Student: The target is 3-oxoacyl-ACP synthase from Bacillus, possibly a single domain of it: MPEQCAVIREIIKEKNKVTWPILTTEEKELIENMLLCSLLSEEEILITYYEDDYLLTSYMTVVDIDPLNSAVVCTDAFYNRLILKFIDIIDVK

The starting minibinder is: NSYLRRRYLFRILRKMLRVFRKARRAGGSSREFQRAYREAKRVLADEEESEEELERIARRAREVLLEALREYRNRQ

Predicted complex (target, then binder):
Amino acid sequence: MPEQCAVIREIIKEKNKVTWPILTTEEKELIENMLLCSLLSEEEILITYYEDDYLLTSYMTVVDIDPLNSAVVCTDAFYNRLILKFIDIIDVK
Amino acid sequence: NSYLRRRYLFRILRKMLRVFRKARRAGGSSREFQRAYREAKRVLADEEESEEELERIARRAREVLLEALREYRNRQ
Repeated sequence: MPEQCAVIREIIKEKNKVTWPILTTEEKELIENMLLCSLLSEEEILITYYEDDYLLTSYMTVVDIDPLNSAVVCTDAFYNRLILKFIDIIDVK
Repeated sequence: NSYLRRRYLFRILRKMLRVFRKARRAGGSSREFQRAYREAKRVLADEEESEEELERIARRAREVLLEALREYRNRQ
């Protein structure tokens, strides 16, 4: 599991040079993989997301995934709880 | 250390099972999904599976869960 997470992070770095802000199906799948990996391994990841027409980047740990609402629940370095919609997440490293 | 590895595998299976339950309510219901869900429930209830079996079950559950998440994205 940990080595798969490292490989996924490297692939996402490569693709971000080419496909901003429109994500391919492959990039969306890689983001979903990284989010699940963070949930399972409890590892902090760097998430880039849209909020109110601004692109924000923050270190977060995924604590839950909610498929029904197409969202993830994260905690940031200050232990604030954030709920992010899948559609608003642009990049995960 | 086999004990720490087993603890880790059980912990990730419990997290995946939580997401499975939410995905089931949202309509994640393929045969492969249902089989993986039942297998994860069984091993968590019994906790007598070998480490090799737990790793196989966890890998399968992860693959099926990712497929279910993909299907959810496609419905949105």

Tutor: All structures and effects on binding here are computed, and none has been checked by experiment.

Student: What happens with R62A and L65V together?

Tutor: Computed binding goes down sharply. In the starting design, Arg62 and Leu65 of the binder's third helix rest against the target's Leu40 and Leu36. With both shortened, the variant has no reliable docked position. Lost cover over those leucines is a plausible cause, but neither replacement can be blamed individually.

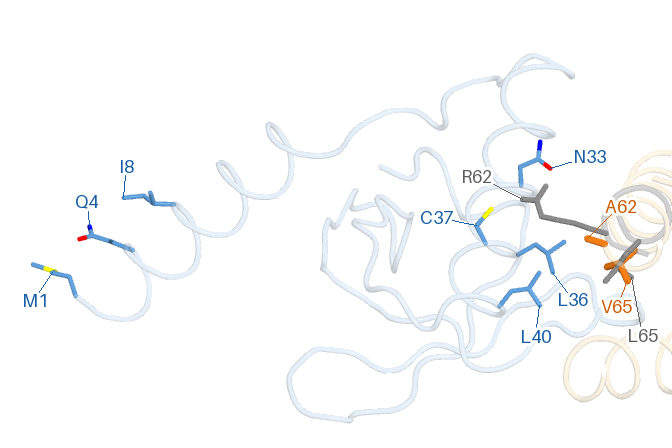
R62A and L65V near target Asn33, Leu36 and Leu40, with old side chains gray, new ones orange and target residues blue. The close-ups each come from a single predicted structure, whose polar contacts are dashed; the text goes by what most predictions agree on, which may be fewer bonds.

Student: What about L69R?

Tutor: It is predicted to impair binding severely. Leu69, also in the third helix, lies against the target's Pro67, and with arginine there the binder's placement becomes uncertain. A charged group may be a poor neighbor for that nonpolar ring. The starting design remains the incumbent.

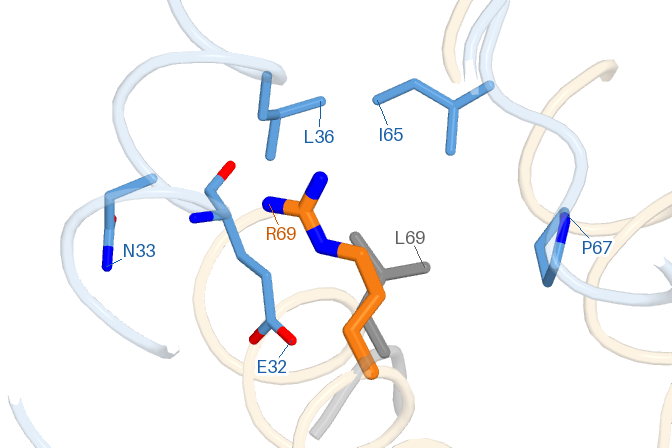
L69R laid onto the earlier design's pose, near target Glu32, Ile65 and Pro67.

Student: How does I12M fare?

Tutor: Predicted affinity increases, and this variant becomes the incumbent. Position 12, in the binder's first helix, contacts target Leu40 with either side chain. Elsewhere, binder Val19 and Ala23 now meet Pro67 and Leu69 reaches the target's Phe86, while Leu65 leaves Leu36. Unbranched, flexible methionine may let the helices settle more comfortably.

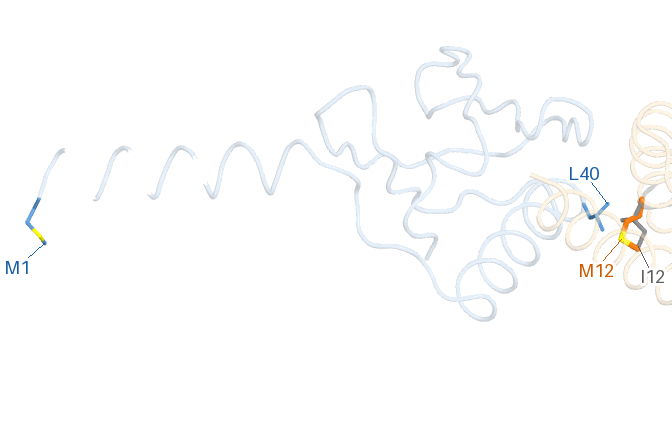
I12M beside target Met1 and Leu40.

Student: And R73H?

Tutor: Computed binding goes down, so Arg73 stays. From the third helix, it lies along the target's Lys28 and Glu32 and forms a salt bridge with the latter. Histidine hydrogen-bonds to Glu32 and touches Phe86, but gives up the salt bridge and Lys28. This acidic spot seems to prefer a long, positively charged partner.

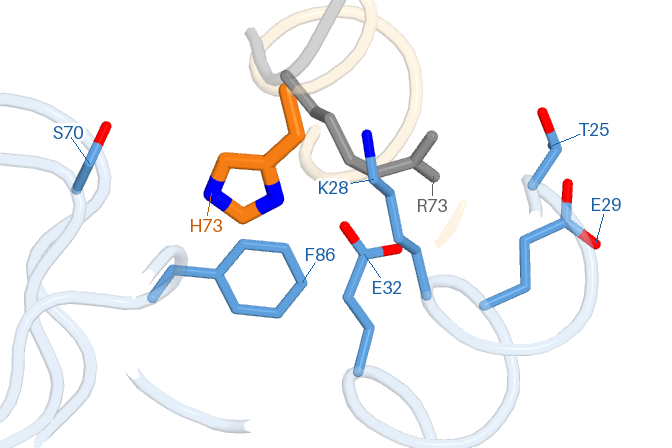
R73H among target Lys28, Glu29, Glu32 and Phe86.

Student: What do A23F and R62I do together?

Tutor: The pair is predicted to be harmful and is dropped. Phe23, in the first helix, contacts target Pro67 as alanine did, but binder Val19 and Leu69 lose touch with that proline. Ile62 keeps the Leu40 contact without the hydrogen bond that Arg62 makes to target Asn33 in the incumbent. Either crowding or the missing polar group could be responsible.

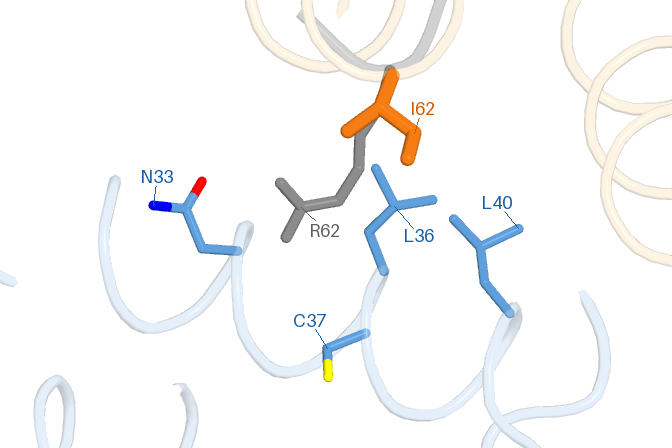
R62I near target Asn33, Leu36 and Leu40.

Student: What about Y8R with A23L?

Tutor: This pair is predicted to improve binding, giving a new incumbent. In the first helix, Tyr8 only grazes target Leu40 and Ser41, and Arg8 finds no lasting partner. Leu23 offers Pro67 a larger nonpolar side chain than alanine, and binder Lys22 gains a hydrogen bond to the backbone of target Ile65. Some contacts go, including binder Val19 with Ile65 and Ala26 with Leu68. Leu23 is the more obvious contributor, but the credit cannot be separated.

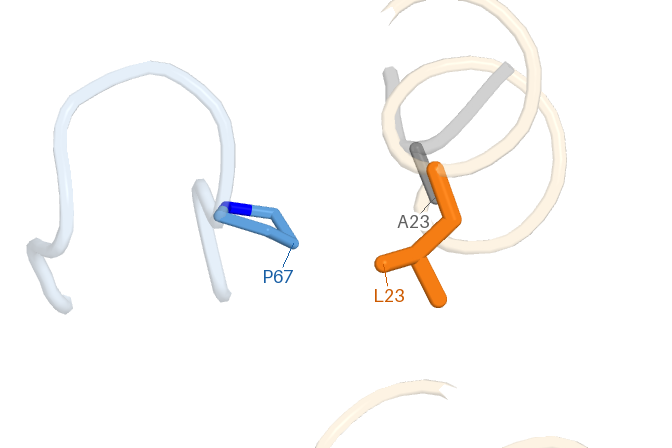
A23L beside target Pro67.

Student: How does R62Y compare?

Tutor: Predicted affinity decreases, and Arg62 is kept. Tyrosine preserves both the hydrogen bond to target Asn33 and the Leu40 contact, and even adds Leu36, although binder Lys22 slips off target Leu68. The local contacts do not explain the drop. Arginine's charge or flexibility may matter.

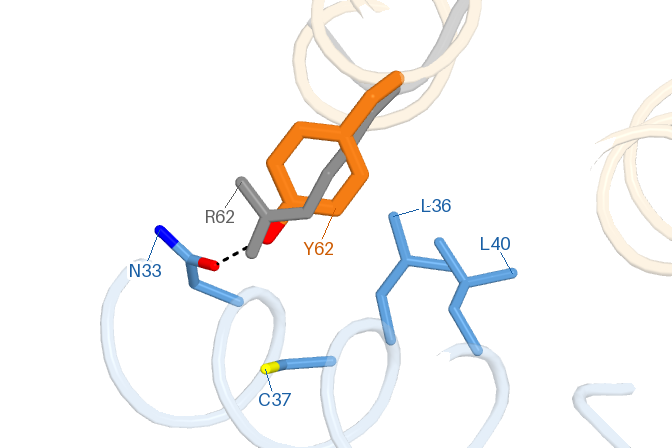
R62Y with target Asn33, Leu36 and Leu40.

Student: And L23V with R25Y?

Tutor: Computed binding is about the same, so the incumbent stands. Val23 still meets target Pro67, whereas Tyr25 loses the contact that Arg25, also in the first helix, makes with Leu68. Binder Leu69 picks up target Glu32 and Phe86, so gains and losses may cancel.

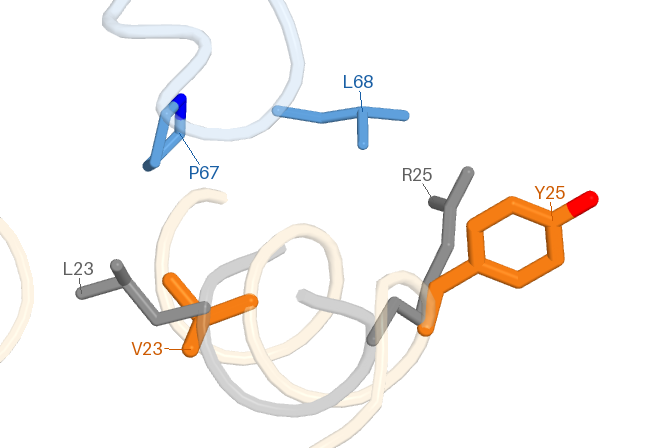
L23V and R25Y near target Pro67 and Leu68.

Student: What does R25K do?

Tutor: It is predicted to be harmless but no improvement, and is not carried forward. Lysine lies against target Leu68 just as arginine does. Both have a long hydrocarbon stem and a positive tip, so little changes chemically.

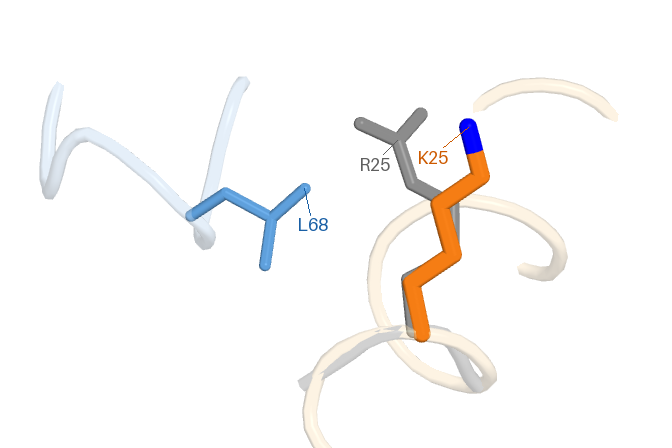
R25K beside target Leu68.

Student: What about V19L?

Tutor: Computed binding goes up, and Leu19 joins the incumbent. Valine, in the first helix, only brushes the target's Leu39, Ile65 and Pro67, while leucine sits against both Ile65 and Pro67. Binder Ala26 also regains Leu68 as Lys22 leaves it. The extra carbon probably fills a nonpolar gap, enough to outweigh losing the salt bridge between binder Arg18 and target Asp64.

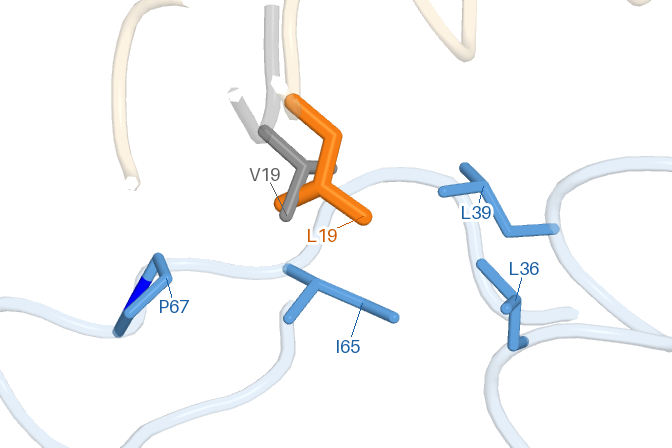
V19L among target Leu36, Leu39, Ile65 and Pro67.

Student: And L19F at the same position?

Tutor: Predicted affinity decreases steeply, so Leu19 stays. Phenylalanine keeps target Ile65 and Pro67 and adds Leu36, so missing contacts are not the explanation. The rigid ring may be too bulky for a space that valine underfills and leucine suits.

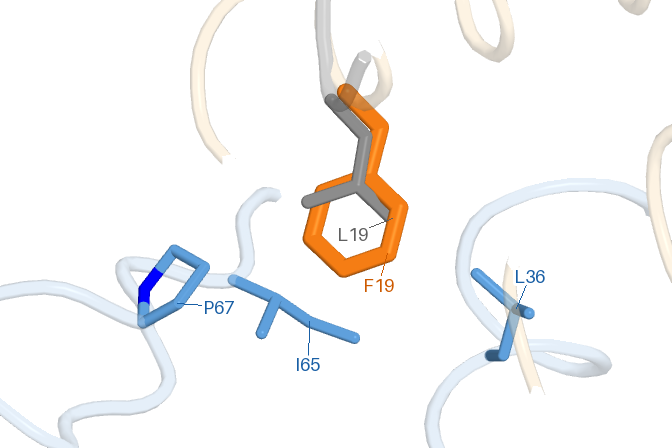
L19F with target Leu36, Ile65 and Pro67.

Student: What happens with E55R and R62K?

Tutor: Together they are predicted to be neutral, and the incumbent is unchanged. Position 55, in the third helix, has no stable target contact with either residue. Lys62 stays on Leu40 but loses the hydrogen bond to Asn33. Set beside the tyrosine result, this suggests that a flexible, positive side chain matters more than that bond, though E55R could be masking a cost.

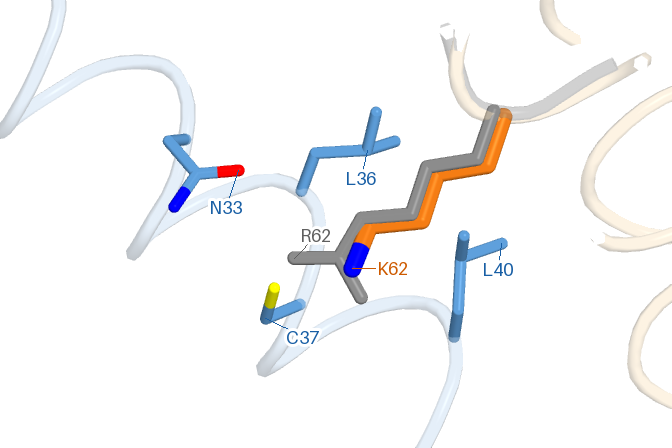
R62K near target Asn33, Leu36 and Leu40.

Student: How about K15L?

Tutor: That replacement is predicted to impair binding and is rejected. Lys15, in the first helix, lays its stem against target Leu39, Leu40 and Glu42, while its tip hydrogen-bonds to the Leu39 backbone and forms a salt bridge with Glu42. Leucine keeps only the Leu40 contact. The edge of this nonpolar patch apparently needs the charged tip too.

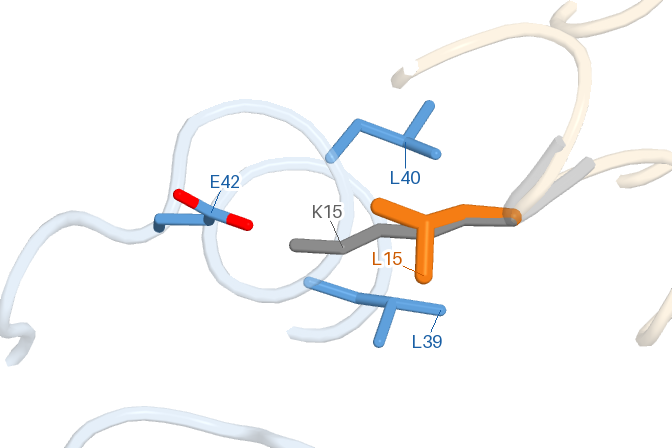
K15L with target Leu39, Leu40 and Glu42.

Student: And R59A?

Tutor: Computed binding hardly moves, and Arg59 is retained. Neither arginine nor alanine at this third-helix position consistently reaches the target, so there is little to gain or lose.

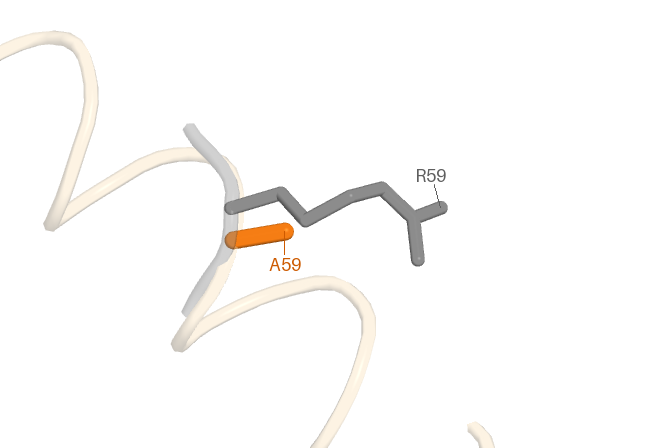
R59A, with no target residue near enough to be drawn.

Student: What does M16L do?

Tutor: It is predicted to be very harmful, so Met16 stays. Both side chains contact target Leu40 from the first helix, and the contacts leave the loss unexplained. Perhaps branched leucine cannot take the shape that methionine adopts here.

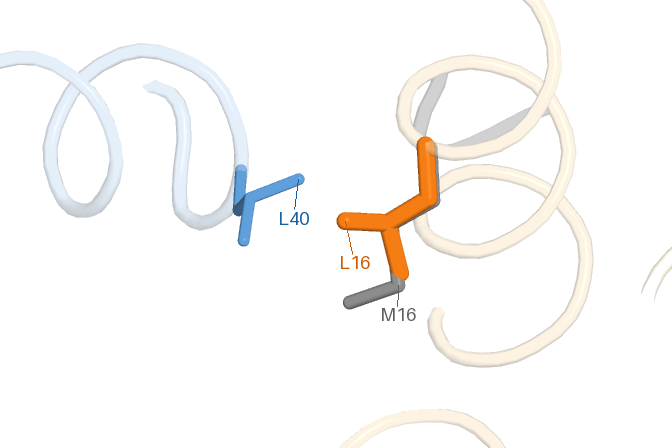
M16L beside target Leu40.

Student: What about Y72I?

Tutor: Predicted affinity is essentially unchanged, and the incumbent keeps Tyr72. Its ring, late in the third helix, rests on target Pro67, which isoleucine only skims. Binder Gln76 gains a hydrogen bond to target Ser70, which may compensate.

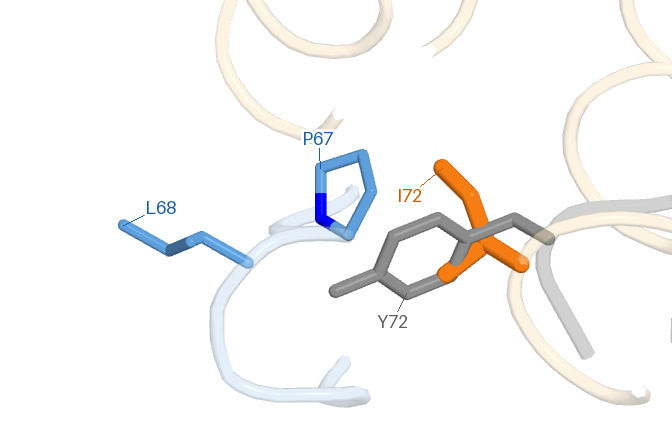
Y72I near target Pro67 and Leu68.

Student: How does L69N fare?

Tutor: Computed binding falls a long way, and Leu69 stays. In the incumbent it makes only light contact with target Glu32, Ile65 and Pro67. Asparagine grazes Glu32 and Pro67, while binder Arg73 shifts from target Lys28 to Phe86. These small changes hardly account for the drop, but a polar amide may be costly in partly buried, nonpolar surroundings.

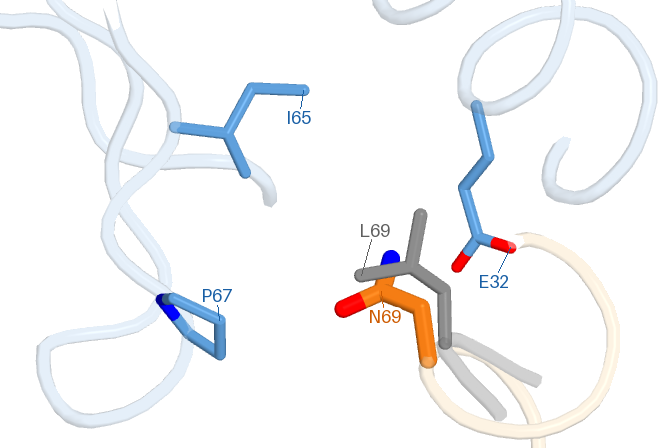
L69N with target Glu32, Ile65 and Pro67.

Student: And L69R on the current incumbent?

Tutor: Again it is predicted to impair binding severely. Arginine forms a salt bridge with target Glu32 and touches Phe86, but binder Tyr72 leaves Pro67, Arg62 loses its hydrogen bond to Asn33, and Lys15 lies less closely against Glu42. Every polar replacement tried at position 69 fares badly, suggesting that leucine helps seat the helix in a way a new salt bridge cannot replace.

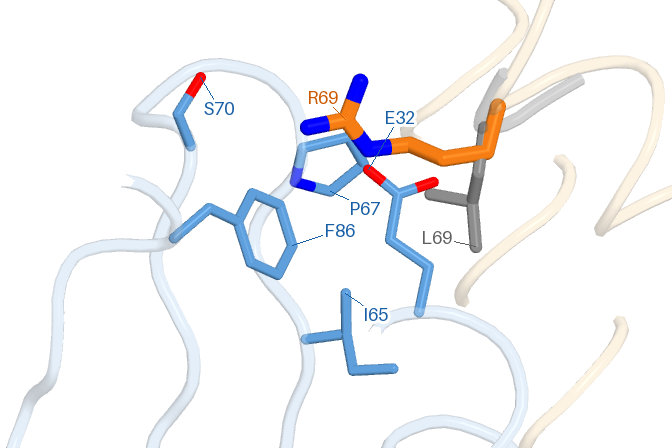
L69R among target Glu32, Ile65, Pro67 and Phe86.

Student: Which design is best overall?

Tutor: The one carrying Y8R, I12M, V19L and A23L. Its predicted binding is far better than the starting design's, and its interface is modeled with confidence: NSYLRRRRLFRMLRKMLRLFRKLRRAGGSSREFQRAYREAKRVLADEEESEEELERIARRAREVLLEALREYRNRQ

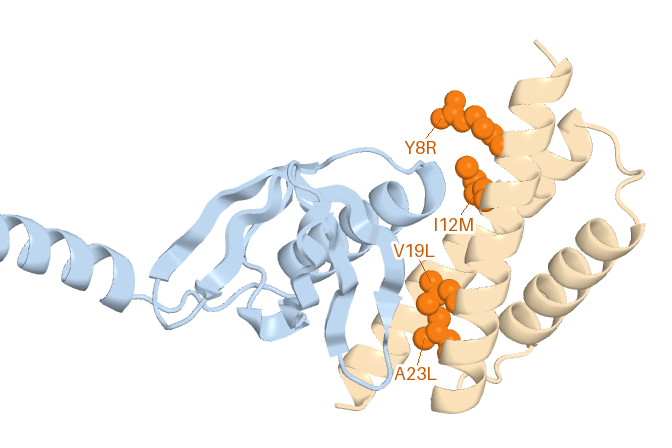
The whole final complex, with the target pale blue, the binder pale orange and side chains that differ from the start as orange spheres.

Student: What does this target want from a binder?

Tutor: The predictions favor well-fitted nonpolar side chains over two patches. At target Leu40, that means methionine at binder positions 12 and 16. Around target Ile65 and Pro67, it means leucine at 19 and 69, and perhaps a medium-sized aliphatic residue at 23. Binder Leu66 covers target Asn33 and Leu36, though it is never varied.

Around those patches, the predictions favor long, positive side chains: Lys15 for target Glu42 and the Leu39 backbone, Arg73 for Glu32, and arginine or possibly lysine at 62 over Leu40. Binder Arg11 and Lys22, also unvaried, add salt bridges to Glu42 and Asp64. Positions 25, 59 and 72 appear more tolerant.

The predictions argue against polar residues at 69, an aromatic ring at 19 or 62, leucine at 16, and giving up the charge at 15 or 73. They also favor fit over added contacts, since Phe19 and Tyr62 each reach more of the target while computed binding goes down.